Mutating a nanobody against a bacterial SnoaL-like domain-containing protein

The starting design is a 119-residue nanobody (VHH) that rests its CDR2 and part of its framework against a helix of a bacterial SnoaL-like domain-containing protein, while CDR3 reaches across to a neighbouring strand and loop. All structures and binding effects described here are computed, and none has been measured.

Target sequence: MKNNLLFMTFLLTSILSSCKQEPKPDPAIELGRTNAEMTSKVHDLFSKNQFDECTKYATPNVQIVAHSMGASFNGQEEFLNFMAGFKQAFPDMVITHNNILGIGEKVAVEFTAIGTHTGPLQTPNGAIPASGKKVELKVSEFWEWKDGKISKITNYQDAVSLLRQIGAM

Starting nanobody: QVQLVESGGGLVQAGGSLRLSCAASGSTVSDYSTGWYRQAPGKQRELVAAIAPIGIILYADSVKGRFTISRDNAKNTVYLQMNSLKPGDTAVYYCNLKKIMLFGKEDYWGQGTQVTVSS

The two are predicted to dock like this:
Amino acid sequence: MKNNLLFMTFLLTSILSSCKQEPKPDPAIELGRTNAEMTSKVHDLFSKNQFDECTKYATPNVQIVAHSMGASFNGQEEFLNFMAGFKQAFPDMVITHNNILGIGEKVAVEFTAIGTHTGPLQTPNGAIPASGKKVELKVSEFWEWKDGKISKITNYQDAVSLLRQIGAM
Amino acid sequence: QVQLVESGGGLVQAGGSLRLSCAASGSTVSDYSTGWYRQAPGKQRELVAAIAPIGIILYADSVKGRFTISRDNAKNTVYLQMNSLKPGDTAVYYCNLKKIMLFGKEDYWGQGTQVTVSS
Repeated sequence: MKNNLLFMTFLLTSILSSCKQEPKPDPAIELGRTNAEMTSKVHDLFSKNQFDECTKYATPNVQIVAHSMGASFNGQEEFLNFMAGFKQAFPDMVITHNNILGIGEKVAVEFTAIGTHTGPLQTPNGAIPASGKKVELKVSEFWEWKDGKISKITNYQDAVSLLRQIGAM
Repeated sequence: QVQLVESGGGLVQAGGSLRLSCAASGSTVSDYSTGWYRQAPGKQRELVAAIAPIGIILYADSVKGRFTISRDNAKNTVYLQMNSLKPGDTAVYYCNLKKIMLFGKEDYWGQGTQVTVSS
């Protein structure tokens, strides 16, 4: 009787100790959270027109694959140009994040870029002149980080919605 | 057709200066990201300096404080002022115009001009 009570008390104490001990986060989860925070910071620098600061977070051979644009951009100058191209047409554009998910070296981000079409929007058939319309551009991106630097961004934009919002479709 | 003509290269002693010019025709340089790249023998072409259409300037770390990029829109010309030249600046320098578009990109290059910095 006495030994059974002591065994039950020891077992209950062990169970409670196990329940109170939260597992340490997986190193990939910790790294992913850090890279997600850095991704958000780079997007905030873009919103502030600090593109030179954005390029400091990138490797010299960074690649941006912009599927909606049918183009890839390579190196820090083309990365700067990719960002500046949006700000030419939408100088007041700012990013609001809807979802940011990071694990290991990869970040998946969904965001809305909100701005006003007050500058030319460049196309192969000529620039679309400023419409004065407000836009909400829906974007998803997949980022790859290597040793705290951006190595690749894959970008998907709702370009059809953008064109409709400015009256170009 | 867009054409880019570089000039101002040559031989100079270390510590010297050169000014490169890139005259553009068939385009308006203010609509482009305009810049200078360089390539030394056996090396990959690297960015030296660029001006985005919105006026933001980017320099390679190796040239900051020594080189100055500028643009004269009235002359449709891009310049690179190169001061305090080092033997490591020896390369062919290329003028480049890039336009980023909603669908695609444009990318134009000059023939290049040789810059040689002697010890």

Residues are numbered sequentially along each chain, not by an antibody scheme. The binder's Ser33, Tyr37, Leu47 and Ala50 gather around target Glu77, and its Lys98 and Lys105 form salt bridges with target Glu78. In CDR2, Ile54 and Ile56 lie against target Phe51. The CDR3 tip, Met101 to Phe103, covers the target's Gln122 to Pro124, Ala159 and Leu163. Each mutant is made from the best design so far, the incumbent, and compared with it.

1. S33H/A52L/I100F replaces a serine hydrogen-bonded to target Glu77 and Asn81, an alanine that grazes the same helix, and an isoleucine against target Phe73 and Asn81. By prediction, these mutations may make the binder less potent at binding than the starting design, which stays. His33 keeps the bond to Asn81 alone, Leu52 meets target Leu80 and Ala84, and Phe100 keeps the isoleucine's partners. Binder Lys98 loses its salt bridge to target Glu78. The larger side chains may crowd the helix, but none can be singled out.

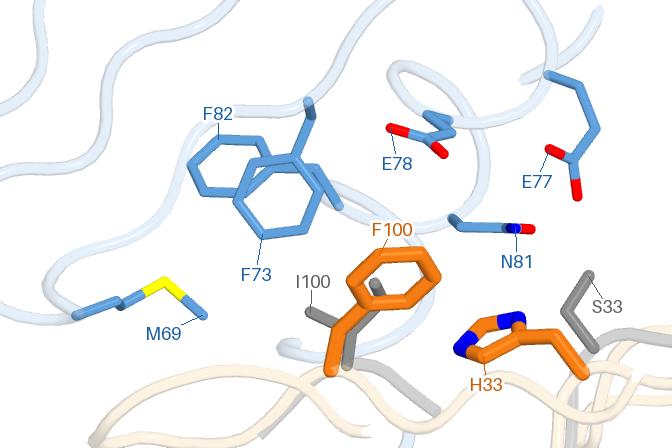
I100F and S33H near target Phe73, Glu77, Glu78 and Asn81, with old side chains gray, new ones orange and target residues blue. Here and below, any dashes link polar atoms that lie close in one sampled model; only those that persist from model to model count as bonds in the text.

2. F103H changes the CDR3 phenylalanine that touches target Pro124, Ala159 and Leu163. Carrying it, the modelled complex appears less stable than the incumbent. His103 retains only Pro124, and binder Leu102 also leaves Leu163. A polar ring probably suits this nonpolar patch poorly.

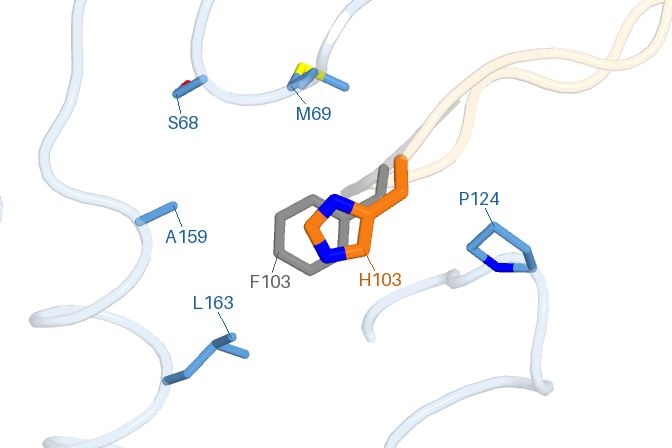
F103H beside target Pro124, Ala159 and Leu163.

3. The binder receives I54T/L58E/F103M, at positions touching target Phe51, Ala84 and Gln88 (Ile54), Glu77 and Leu80 (Leu58), and the Pro124 patch (Phe103). The predicted outcome for binding is a large decline. No reliable placement emerges, so there are no contacts to read. Repulsion between Glu58 and target Glu77 is plausible, though that mutation is not tested alone.

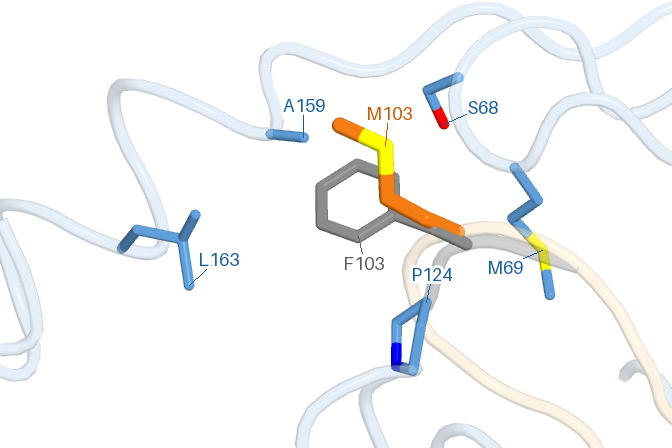
F103M with target Met69, Pro124, Ala159 and Leu163.

4. F103D puts an acid in place of the ring lying on target Pro124, Ala159 and Leu163. It may leave the binder less potent than the incumbent in predicted binding. Asp103 touches only Pro124, and the backbone hydrogen bond between binder Gly104 and target Met69 disappears. The likely cost is stripping water from a charge that finds no partner on this surface.

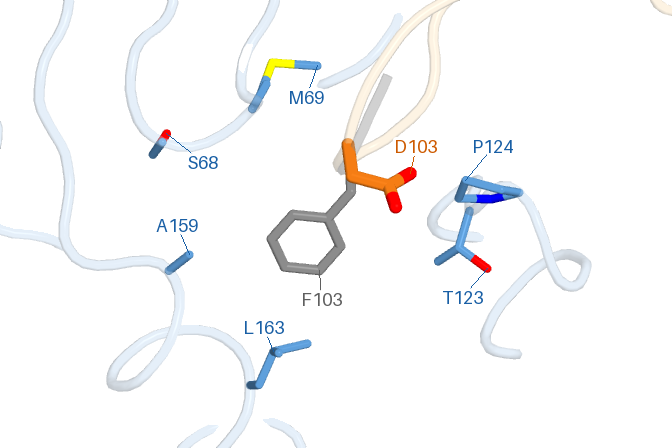
F103D among target Thr123, Pro124, Ala159 and Leu163.

5. M101N/F103M/G104S alters the CDR3 tip, where Met101 lies along target Gln122 to Pro124, Phe103 covers the nonpolar patch and Gly104 bonds to the backbone of target Met69. With these mutations, the computed complex appears less stable than the incumbent. The binder shifts: Asn101 keeps only Gln122, Met103 meets target Met69, Thr123 and Pro124, and Ser104 has no lasting contact. Binder Leu102 also loses its backbone bond to Gln122. Disturbed backbone pairing may explain the decline, whichever mutation causes it.

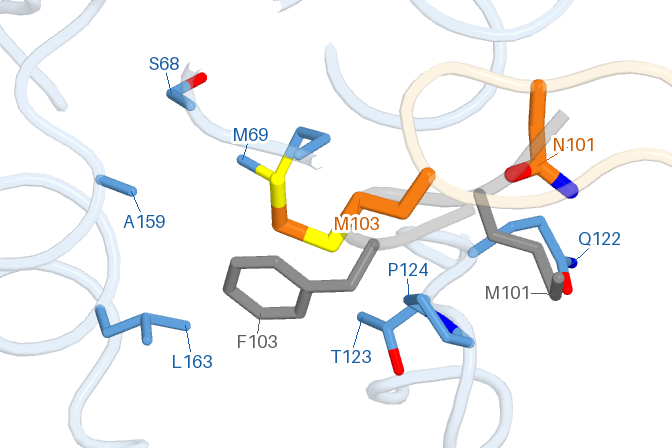
F103M and M101N near target Met69, Gln122, Thr123 and Pro124.

6. The next change is I57R, at a CDR2 residue with no persistent target contact. The expected outcome for binding is essentially no change, and the incumbent stays. Arg57 finds no partner either, although binder Ile54 slips off target Gln88. The position probably faces solvent, where a charge is easily accommodated.

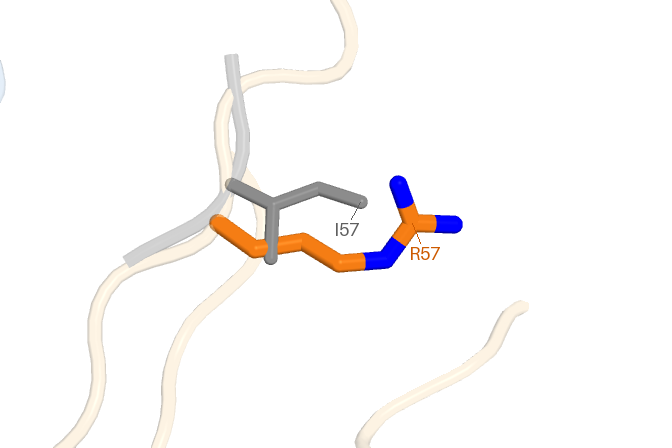
I57R, with no target residue near enough to draw.

7. I54A trims the side chain that touches target Phe51, Ala84 and Gln88. In the model, it may leave the binder about as potent at binding as the incumbent, and it is not kept. Ala54 makes no lasting contact, which suggests that the isoleucine's contacts bring little net benefit.

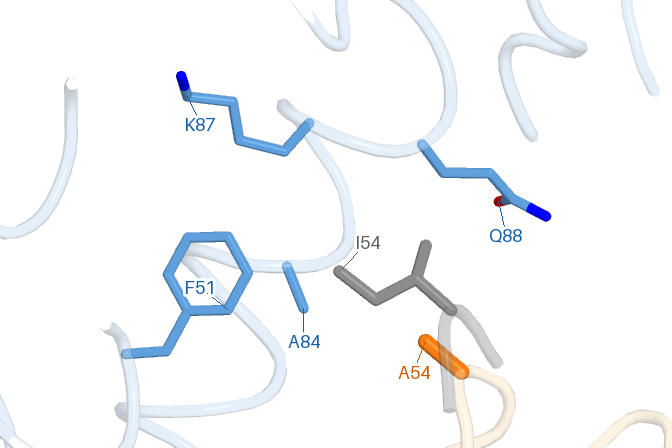
I54A facing target Phe51, Ala84, Lys87 and Gln88.

8. I54M exchanges the same isoleucine, on target Phe51, Ala84 and Gln88, for a longer, unbranched side chain. Carrying I54M, the predicted complex appears far more stable than the incumbent, and this mutant takes its place. Met54 keeps those partners and adds target Lys87, while binder Pro53 settles onto target Asn81, Ala84 and Gly85. Target Glu77 loses its hydrogen bond from binder Ser33 and its contact with binder Ala50. Flexible methionine probably follows the helix surface better and lets CDR2 sit closer.

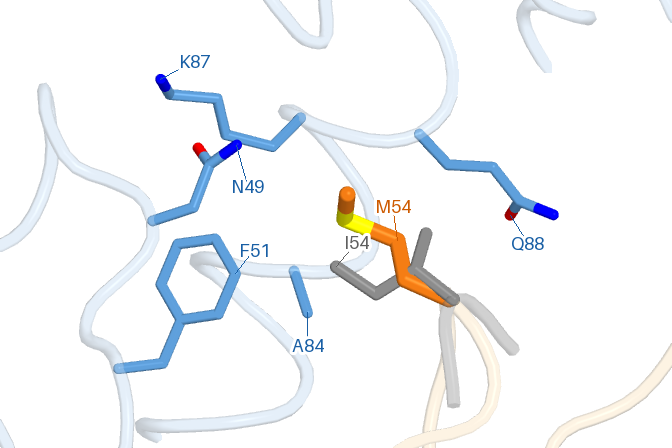
I54M facing target Phe51, Ala84, Lys87 and Gln88.

9. The binder receives K105L, at a lysine that lies along target Ala71 and Phe73, hydrogen-bonds to the backbone of target Ser72 and pairs with target Glu78. The computed outcome for binding is a decline. Leu105 keeps only Phe73, and a new salt bridge between binder Lys98 and target Glu77 does not compensate. The site seems to use both the hydrocarbon stem and the charged tip of lysine.

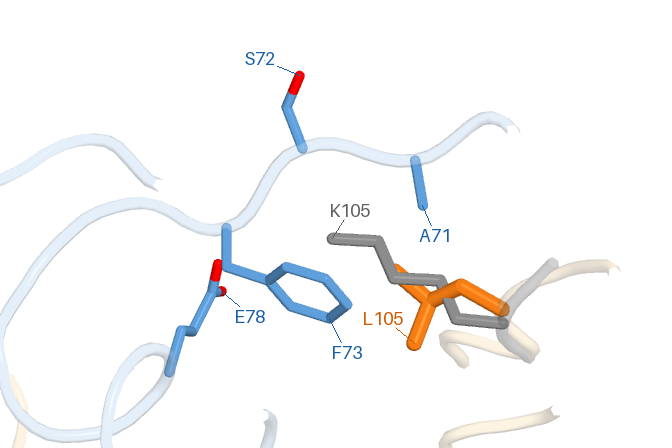
K105L beside target Ala71, Ser72, Phe73 and Glu78.

10. D31N neutralises a CDR1 aspartate that has no regular partner on the target. By prediction, it may render the binder more potent at binding than the incumbent, and it is carried forward with I54M. Asn31 makes a backbone hydrogen bond with target Gln88. Binder Tyr32 now touches and hydrogen-bonds to target Gln122 as binder Lys99 leaves it, and binder Leu102 reaches target Leu121. Removing the charge may let CDR1 approach more closely.

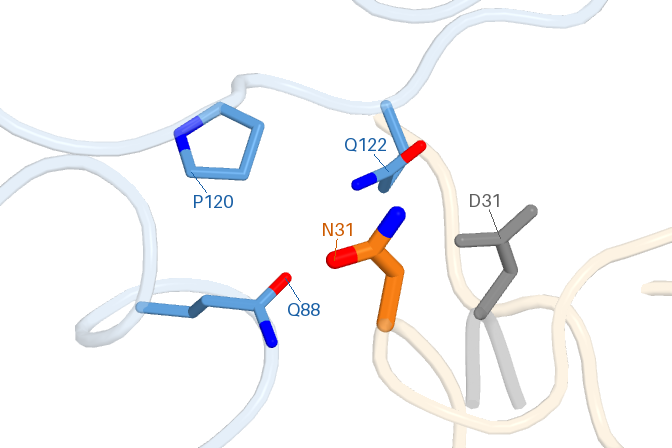
D31N near target Gln88, Pro120 and Gln122.

11. M54H places an imidazole ring where methionine spans target Phe51, Ala84, Lys87 and Gln88. With it, the modelled complex appears far less stable than the incumbent. His54 holds only Ala84, and the CDR1 hydrogen bonds to target Gln88 and Gln122 vanish, while binder Ser33 and Ala50 return to target Glu77. A rigid, polar ring apparently undoes the close seating that methionine allows.

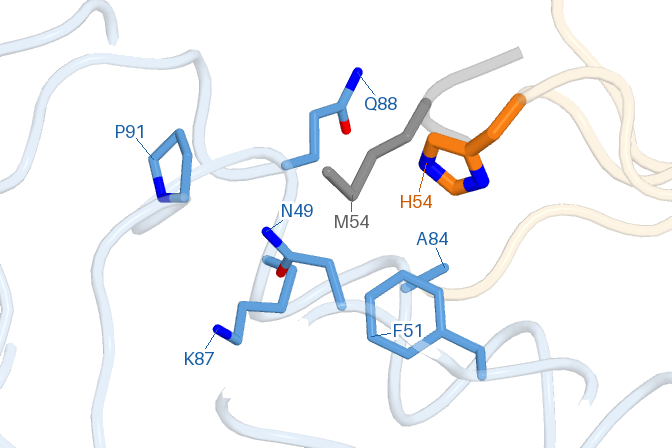
M54H among target Phe51, Ala84, Lys87 and Gln88.

12. The change is Y32I, at the tyrosine that rests on target Gln122 and hydrogen-bonds to it. The predicted outcome for binding is no appreciable change, so tyrosine stays. Ile32 keeps the contact without the bond, and binder Asn31 gains packing against target Gln88 and Pro120. Either the bond is worth little or the new packing offsets its loss.

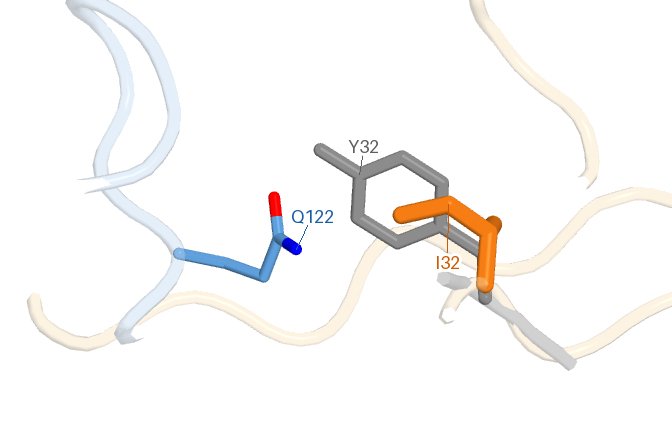
Y32I next to target Gln122.

13. I56V/L58M/F103L swaps nonpolar residues that touch target Phe51 and Leu80 (Ile56), Glu77 and Leu80 (Leu58), and Pro124, Ala159 and Leu163 (Phe103). As computed, the set may leave the binder about as potent at binding as the incumbent, which stays. Val56 retains Leu80, Met58 keeps the leucine's partners, and Leu103 retains Pro124. These sites seem to tolerate some lost contact when they remain nonpolar, although opposing effects could cancel.

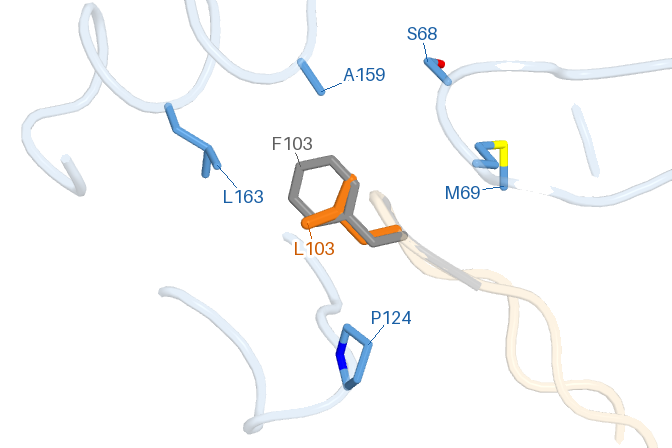
F103L with target Met69, Pro124, Ala159 and Leu163.

14. M54F/I56L/F103A changes the methionine on target Phe51, Ala84, Lys87 and Gln88, the isoleucine on target Phe51 and Leu80, and the ring on the target's Pro124 patch. Carrying all three, the predicted complex appears far less stable than the incumbent. The binder cannot be positioned with confidence. Crowding in CDR2 and loss of nonpolar cover in CDR3 are both possible, and cannot be separated.

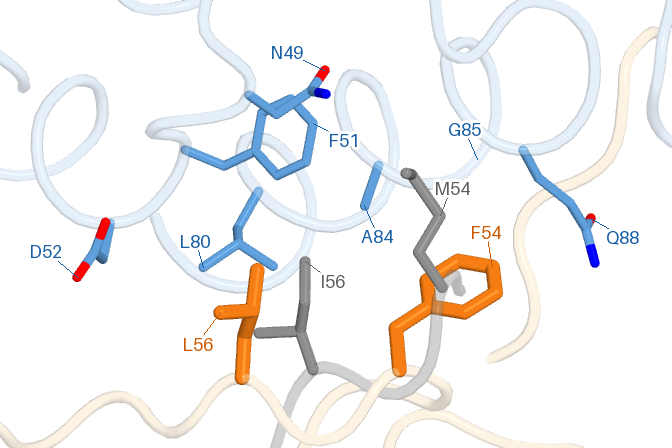
M54F and I56L near target Phe51, Leu80, Ala84 and Gln88.

15. The binder receives G104I, adding a branched side chain to the glycine whose backbone bonds to that of target Met69. The modelled outcome for binding is a steep decline. Ile104 touches target Pro124 but loses that bond, and CDR1 lets go of target Gln88 and Gln122. The loop probably needs glycine's small size or backbone freedom, consistent with the loss of the same bond in the mutant containing G104S.

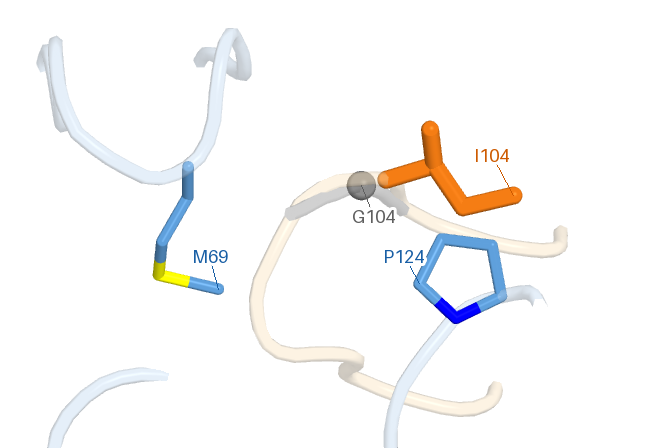
G104I beside target Met69 and Pro124.

16. N31H/I100K/K105T replaces the asparagine bonded to target Gln88, the isoleucine on target Phe73 and Asn81, and the lysine linking the target's Ala71 to Phe73 strand with Glu78. By prediction, the set may render the binder far less potent at binding than the incumbent. No dependable bound arrangement is found. A charge against Phe73 and a missing salt bridge could both hurt, but neither is isolated here.

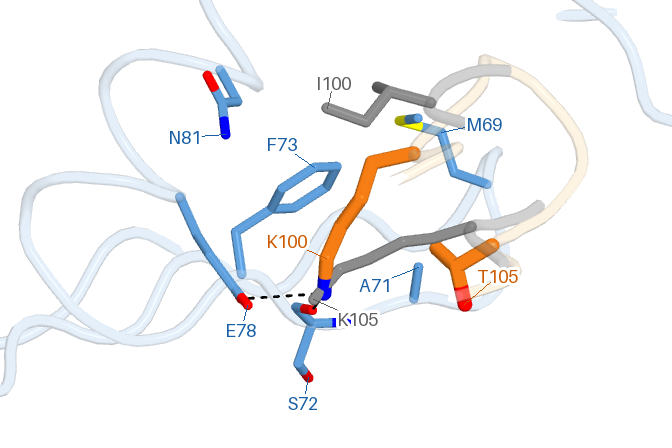
I100K and K105T near target Ser72, Phe73, Glu78 and Asn81.

17. F103L, now alone, shrinks the residue covering target Pro124, Ala159 and Leu163. Carrying it, the computed complex appears about as stable as the incumbent, and phenylalanine stays. Leu103 only skims target Ser68, Met69, Pro124 and Ala159, while binder Leu102 gains target Leu162. Set beside histidine and aspartate, leucine suggests that nonpolar character matters more here than a ring or extensive contact.

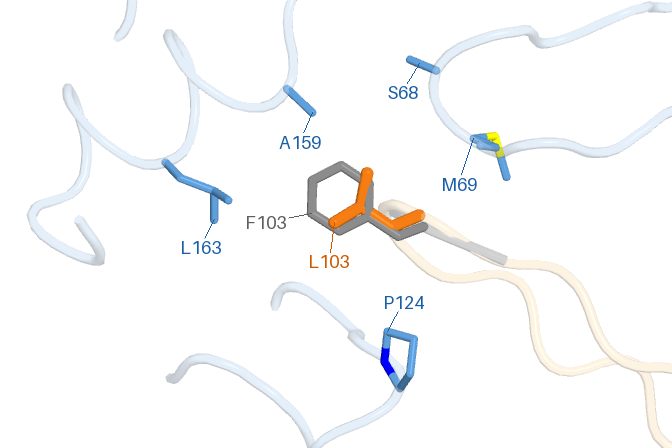
F103L beside target Ser68, Met69, Pro124 and Ala159.

18. The change is S33G/I56V/L58M, at residues that hydrogen-bond to target Asn81 (Ser33) or touch target Phe51 and Leu80 (Ile56) and Glu77 and Leu80 (Leu58). The predicted outcome for binding is an improvement, and the mutant becomes the incumbent. Gly33 only brushes Asn81, Val56 keeps the isoleucine's partners, and Met58 adds target Thr55 and Gln76. Binder Ala50 and Lys98 close onto Glu77, and binder Ala52 onto Leu80. Since I56V/L58M brings no gain alongside F103L, glycine may be what lets this face settle closer, but S33G is never tested alone and the credit belongs to the set.

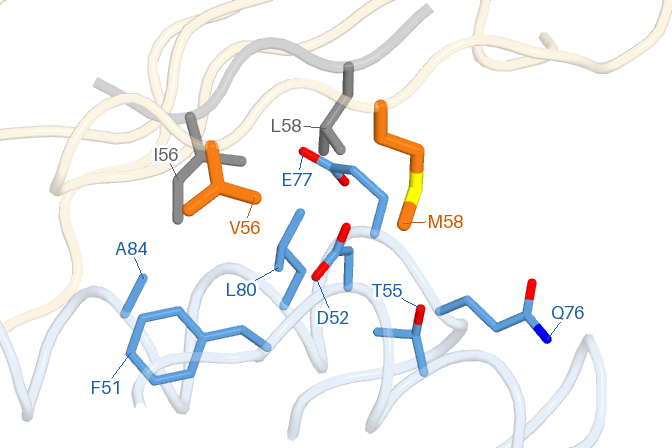
L58M and I56V among target Phe51, Thr55, Gln76, Glu77 and Leu80.

The best design overall carries D31N/S33G/I54M/I56V/L58M. It is predicted to bind far better than the starting design, and its interface is modelled with confidence.

Final nanobody: QVQLVESGGGLVQAGGSLRLSCAASGSTVSNYGTGWYRQAPGKQRELVAAIAPMGVIMYADSVKGRFTISRDNAKNTVYLQMNSLKPGDTAVYYCNLKKIMLFGKEDYWGQGTQVTVSS

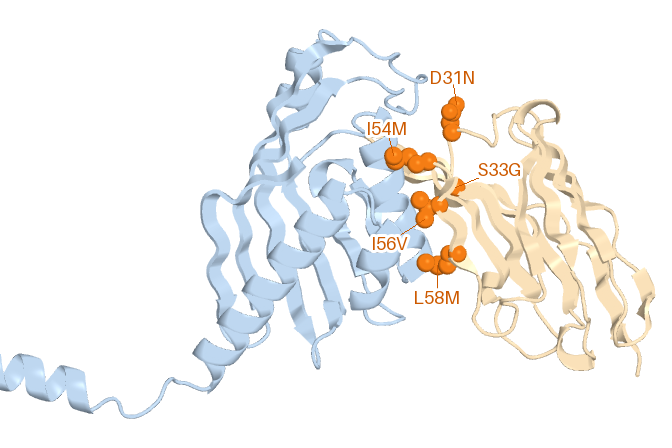
The whole final complex, with the target pale blue, the binder pale orange and side chains that differ from the start as orange spheres.

Against this target, the predictions favor a close, largely nonpolar fit along the helix that carries Glu77 to Gln88. The clearest gain comes from methionine at binder position 54, reaching target Phe51, Ala84, Lys87 and Gln88. Isoleucine and alanine offer less there, and histidine is strongly disfavored. Neutral Asn31 is preferred to aspartate in CDR1, and the binder's Gly33, Val56 and Met58 are favored as a group. Binder positions 32 and 57 each tolerate the one substitution tried.

In CDR3, the predictions favor keeping Lys105, which joins binder Lys98 at the target's acidic Glu77 and Glu78. They also favor Gly104, whose backbone pairs with target Met69 as that of binder Leu102 pairs with target Gln122, and a nonpolar phenylalanine or leucine at binder position 103. They argue against polar or charged residues at 103, bulk at 104 and removal of the positive charge at 105.